Side-chain replacements at the interface between a nanobody and a bacterial toxin

The target, a bacterial toxin or one domain of it, has the sequence: MKPFNWNHIKNQQLIEDRQISFEDILFFIQKGRLLDDIEHPNKTKYLNQRVFVVEVDEYAYLVPYIESDNEIFLKTVIPSRKATKQYLGGKS

The starting binder, a nanobody (VHH), has the sequence: QVQLQESGGGLVQPGGSLRLSCAASGDVSSILIMGWYRQSPGKQRELVATILNNGATNHVYSVKGRFTISRENAKNAWYLQMNSLKPEDTGVYYCHAQLRYGRESWGQGTQVTVSS

Co-folded model of the target and the binder:
């Protein structure tokens, strides 16, 4: 069983800059807002990285992460207009 | 579409154990998160535990250390091992799948009764 983890300084920067935390991301995943889990598009540069696509307040966020044997390490949280259109644009 | 079927519920004494099973069929490749929920008499349905495709698990405080969610990929099956059962664990347990694009599927539920 793998815990989630992250850099706590990065988390504080996300809170200050984008008003969203890694704790928020986990909360929304738990509430059924995980829209997809995909491979990182740049596999050469970001080996073993995957991306969660998470809905927060009707907007899609990309959450790159690294999976190891011991943990799921969240890298950052990136708002994405493209993912919003792709995953939420046909909603309603 | 994904269909979910629970099994393994029943009557058990306090301190006993049960293992619930959830079998999935249909478009199982679209499943992102499997979970167990329960509905106790007079209460709303509540989360018990979840497991993601990458193996990450979450258990609510009231069951941590007593219940363990797991999966068997070869059978498209998920389990809830329930140990040290208490009367407050009594309820209907539902298997739940969160699917790609925000879709979801629910099982019909299995009764767990913890009583002398």

Residues are numbered sequentially along each chain, without an antibody numbering scheme. The site on the target centres on the stretch from I29 to D37, which passes from a helix through a loop into a strand. It also takes in the N-terminal M1, K2 and F4, the strand residues F52, Y65, E67 and I72, and the helical Q86 and Y87. All structures and binding effects described here are computed estimates, and none has been tested by experiment. Each design is made from, and compared with, the best one so far, called the template.

1. Y101→K alters a CDR3 tyrosine that packs against target Y87 and forms a backbone-to-backbone hydrogen bond with target L35. The prediction points to a large loss of affinity. No reliable binding pose emerges, so the lysine's contacts are unknown. A flexible, charged chain is probably a poor substitute for a ring lying against another ring.

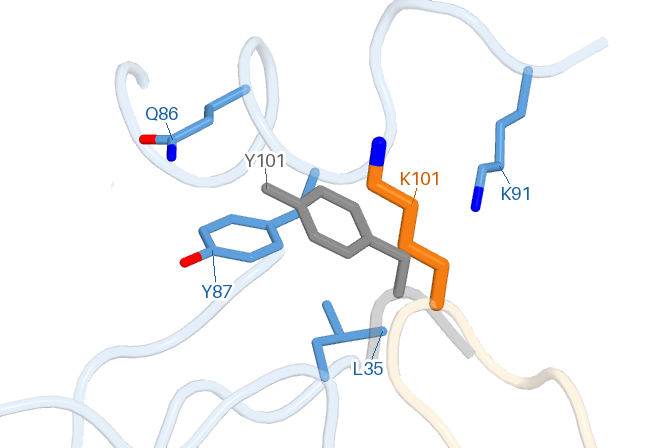
Y101→K near target L35, Q86, Y87 and K91, with the old side chain in gray, the new one in orange and target residues in blue. Each close-up shows one of several predicted models, with close polar atoms joined by dashes; the description keeps to bonds found in a majority of the models.

2. I33→W enlarges a CDR1 residue that rests on target L34. In terms of predicted binding, this is a long step backward from the template. The complex cannot be modelled with confidence, plausibly because the indole needs more room than exists beside L34.

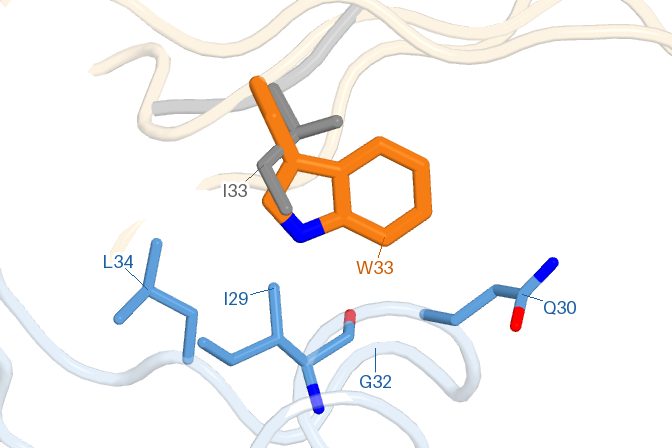
I33→W, overlaid on the template's pose, with target I29, Q30, G32 and L34.

3. A56→S adds a hydroxyl to the CDR2 alanine that touches target F4. The modelled complex is likely much looser than with the template, and its geometry is uncertain. A polar group may be costly to bury against a phenyl ring, although that hardly accounts for so large an effect.

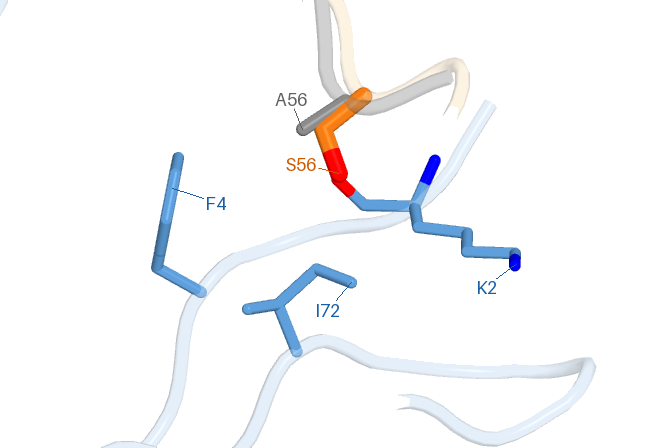
A56→S, overlaid on the template's pose, with target K2, F4 and I72.

4. L32→V shortens the CDR1 leucine that lies across target L34, L35 and D36. With it, the binder is predicted to hold the target far less firmly. No dependable pose is found. Valine is also hydrophobic but branches closer to the backbone, so the leucine's reach may be what matters.

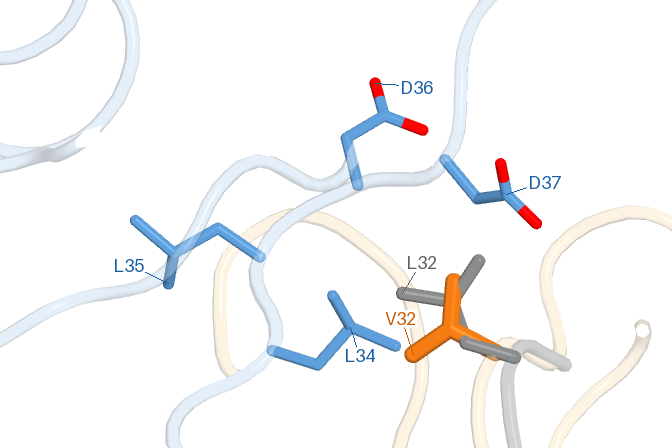
L32→V beside target L34, L35, D36 and D37.

5. N54→Y puts an aromatic ring in place of a CDR2 asparagine that packs against target I72. The computed result is probably a loss of affinity. The binder's placement is unresolved, and one can only infer that tyrosine suits this spot less well than the compact amide. The starting sequence remains the template.

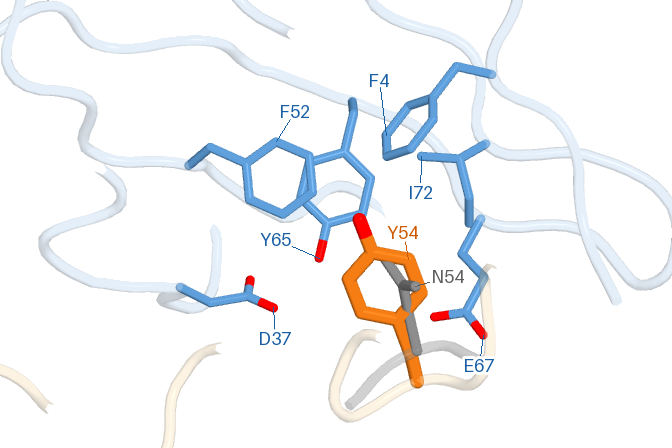
N54→Y, overlaid on the template's pose, with target F52, Y65, E67 and I72.

6. N53→K/Q98→N changes CDR2 and CDR3 together. Binder N53 has no persistent contact with the target, while Q98 packs on target G32 and hydrogen-bonds to the backbone of G32 and L34. In terms of predicted binding, the pair is an improvement, and it becomes the template. K53 likewise makes no lasting contact, and N98 keeps the packing on G32 without the hydrogen bonds. These contacts do not explain the gain, and neither replacement can be credited alone.

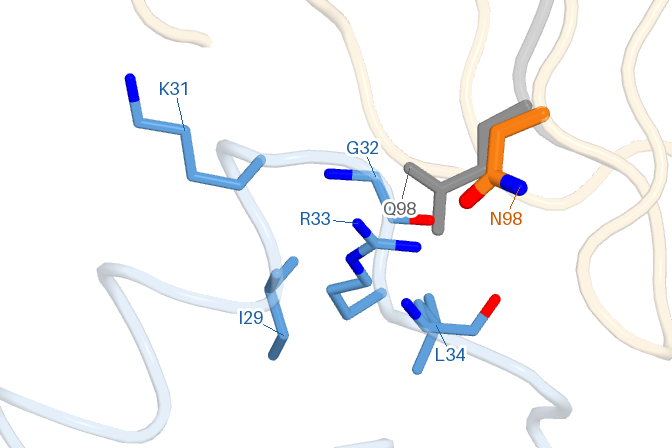
Q98→N beside target I29, K31, G32, R33 and L34.

7. R100→Y/Y101→W replaces neighbouring CDR3 residues. The arginine packs on target D36 and forms a salt bridge with it, while the tyrosine meets target L35 and Y87. The complex is expected to be much looser than with the template, and no credible pose results. Tyrosine cannot supply the charge that complements D36, and tryptophan may fit poorly against Y87, but the two effects cannot be separated.

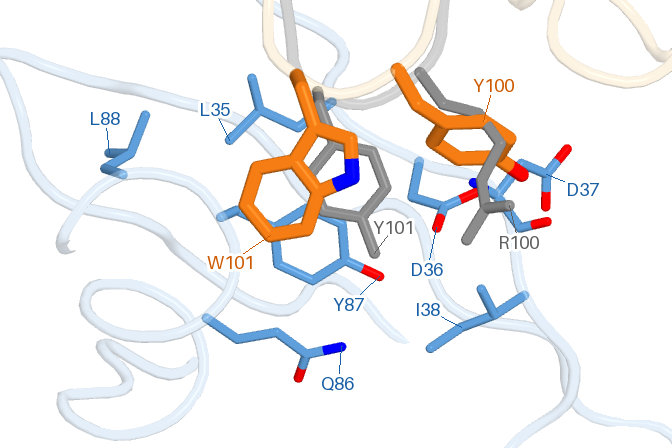
R100→Y/Y101→W, overlaid on the template's pose, with target L35, D36, D37 and Y87.

8. N58→Y replaces a CDR2 asparagine that, in the current template, hydrogen-bonds to target Q30. The binder is predicted to hold the target about as firmly as before, so the replacement is not kept. The tyrosine packs against Q30, which suggests that ring contact roughly repays the lost hydrogen bond.

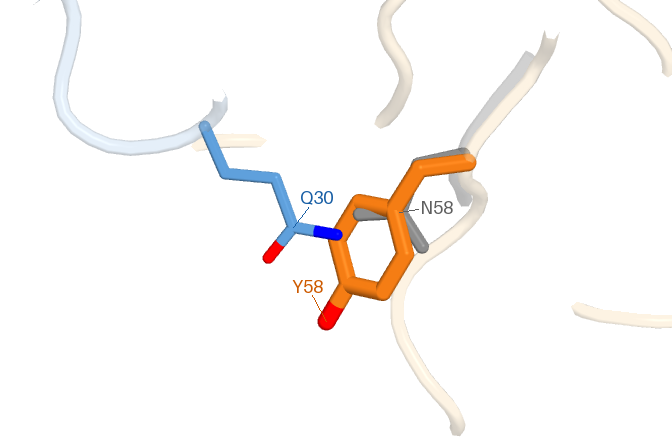
N58→Y beside target Q30.

9. I33→A trims the CDR1 isoleucine, which now touches target I29 as well as L34. The calculation indicates a probable gain in affinity, and this design becomes the template. The alanine has no consistent target contact, but binder N98 acquires a hydrogen bond to the backbone of target L34. Taken with the tryptophan result, this suggests that space at position 33 is tight and that a small side chain lets CDR3 settle against the target.

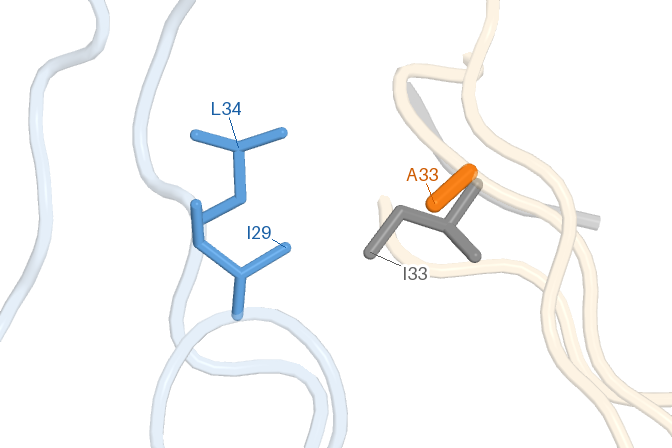
I33→A beside target I29 and L34.

10. A56→P sets a proline where alanine contacts target F4. For predicted binding, this is neither a gain nor a loss, and the template is unchanged. The proline touches both F4 and I72 of the target, while binder N54 loses its packing on I72, so one contact may simply offset the other. Unlike serine, proline keeps the position nonpolar, which may be why it is tolerated.

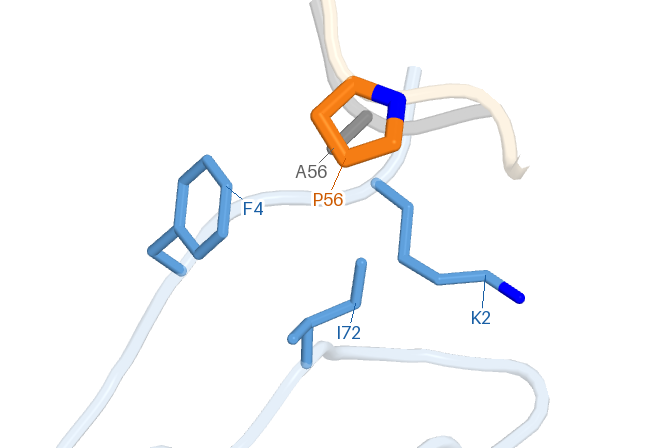
A56→P beside target K2, F4 and I72.

11. N58→F removes the asparagine that both hydrogen-bonds to and packs against target Q30. The modelled complex is likely tighter, and the design is adopted as the template. The phenylalanine packs on Q30, while binder N54 gives up its packing on target I72. A flat ring can cover a glutamine side chain well, which may outweigh an exposed hydrogen bond. Tyrosine's neutral result could reflect its hydroxyl or the earlier template, which still carried I33.

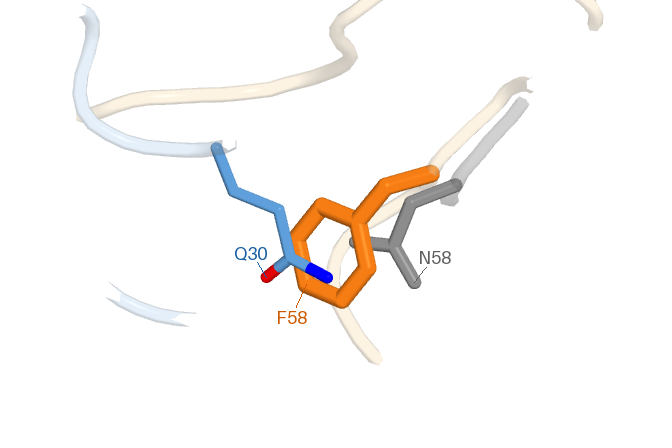
N58→F beside target Q30.

12. N54→S shortens an asparagine that now only grazes target F52, Y65, E67 and I72. With this replacement, the binder is predicted to hold the target much less firmly. The serine packs on I72, and binder N98 loses its packing on target L34. Such modest shifts explain the size of the loss poorly. Since both a larger and a smaller residue fare worse, the asparagine may help to shape CDR2.

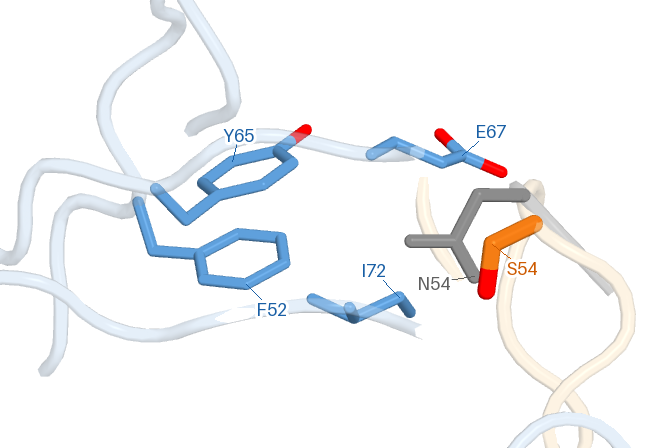
N54→S among target F52, Y65, E67 and I72.

13. L32→V/F58→M changes the leucine spanning target L34 to D36 and the ring on target Q30. The computed outcome is probably a loss of affinity. V32 retains L34 and D36 but no longer reaches L35, and M58 touches target F4 as well as Q30. Binder T50 loses a hydrogen bond to the Q30 backbone, N98 stops packing on L34, and binder K53 comes close to the like-charged target R50. The earlier result for valine alone makes it a suspect, though methionine may contribute.

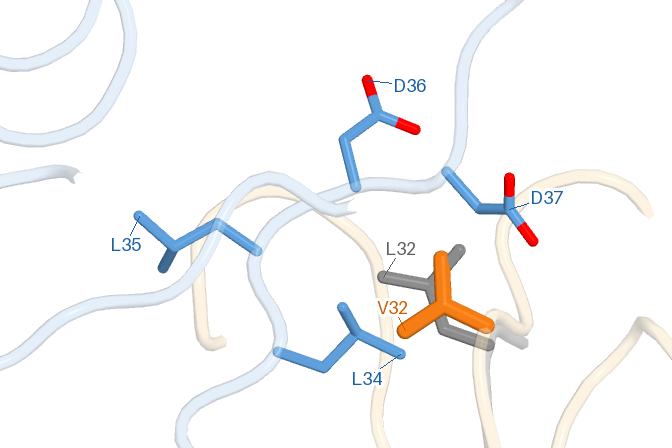
L32→V, one half of the pair, beside target L34, L35, D36 and D37.

14. F58→W/N98→E enlarges the ring on target Q30 and replaces the asparagine that packs on target G32 and L34 and hydrogen-bonds to the L34 backbone. In terms of predicted binding, the pair falls far behind the template. The models give no trustworthy pose. Glutamate cannot donate a hydrogen bond as an amide does, and tryptophan may be too large, so either could be responsible.

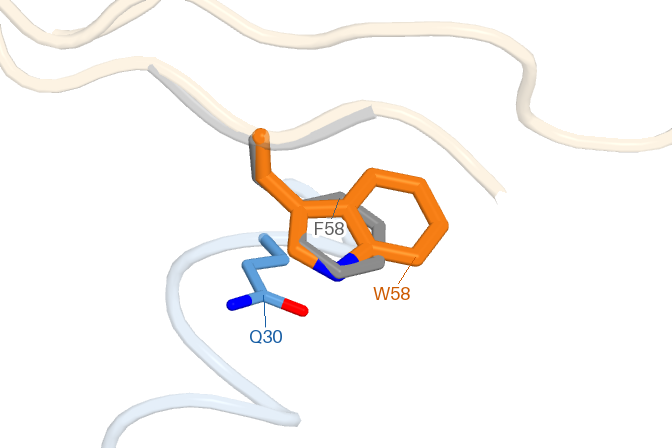
F58→W, overlaid on the template's pose, with target Q30.

15. K53→R/Y101→L exchanges a lysine with no stable target contact and the tyrosine that meets target L35 and Y87. The complex is expected to be looser than with the template. R53 also stays out of steady contact, and L101 keeps the backbone bond to L35 but not the packing on Y87. Binder G102 gains a backbone bond to L35 and N54 regains target I72, while binder L52 moves from target F52 to F4 and L32 loses L35. The missing ring is a plausible cause, although the design does not isolate it.

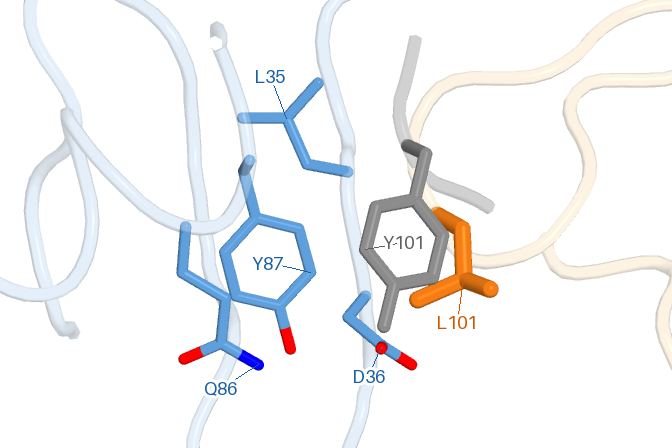
Y101→L near target L35, D36, Q86 and Y87.

16. Y101→E places an acidic residue at the same tyrosine, with its L35 backbone bond and Y87 packing. The binder is predicted to hold the target less firmly. E101 preserves the bond to L35 and adds one from its backbone to target D36, but the Y87 contact disappears. Binder R100 gains a hydrogen bond to the backbone of target D37, and L52 and N54 pick up target F4 and I72, whereas L32 loses target L35 and N98 its packing on L34. The added hydrogen bonds apparently do not make up for the lost packing.

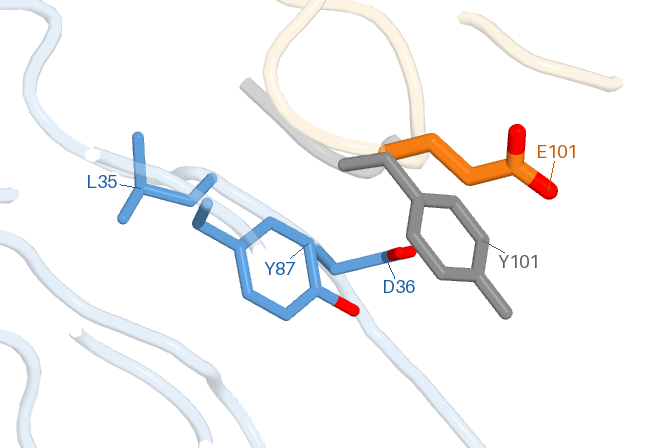
Y101→E with target L35, D36 and Y87, the template overlaid on the new pose.

The best design overall is design 11, which carries I33→A/N53→K/N58→F/Q98→N. It is predicted to bind far better than the starting nanobody, with moderate confidence in the modelled interface. Its sequence is: QVQLQESGGGLVQPGGSLRLSCAASGDVSSILAMGWYRQSPGKQRELVATILKNGATFHVYSVKGRFTISRENAKNAWYLQMNSLKPEDTGVYYCHANLRYGRESWGQGTQVTVSS

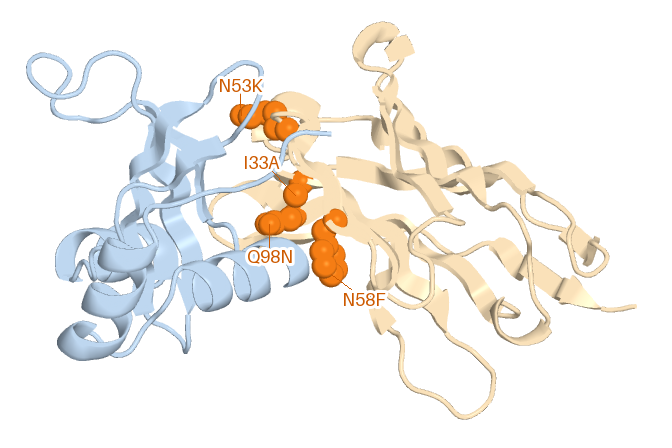
The whole final complex, with the target in pale blue, the binder in pale orange and side chains that differ from the start as orange spheres.

The predictions favor a binder that grips the target's I29 to D37 stretch with all three loops. Along the strand, they favor leucine at binder position 32 to span L34 to D36, arginine at 100 to pair with D36, and tyrosine at 101 to pack on Y87 while its backbone bonds to L35. A small alanine at 33 is preferred beside the amide of N98, which meets target G32 and L34. Target Q30 is best covered by phenylalanine at 58, supported by binder T50 and framework L47. Binder L52 packs on target I29 and F52, T57 touches target M1, and a small nonpolar residue at 56 suits target F4. Asparagine is favored at 54 despite its light contact, while K53 is retained without separate evidence of benefit.

The models disfavor bulk at 33, valine at 32, serine at 56, serine or tyrosine at 54, and every tested departure from Y101. The evidence against tyrosine at 100, glutamate at 98 and tryptophan or methionine at 58 is weaker, since each appears only alongside another replacement.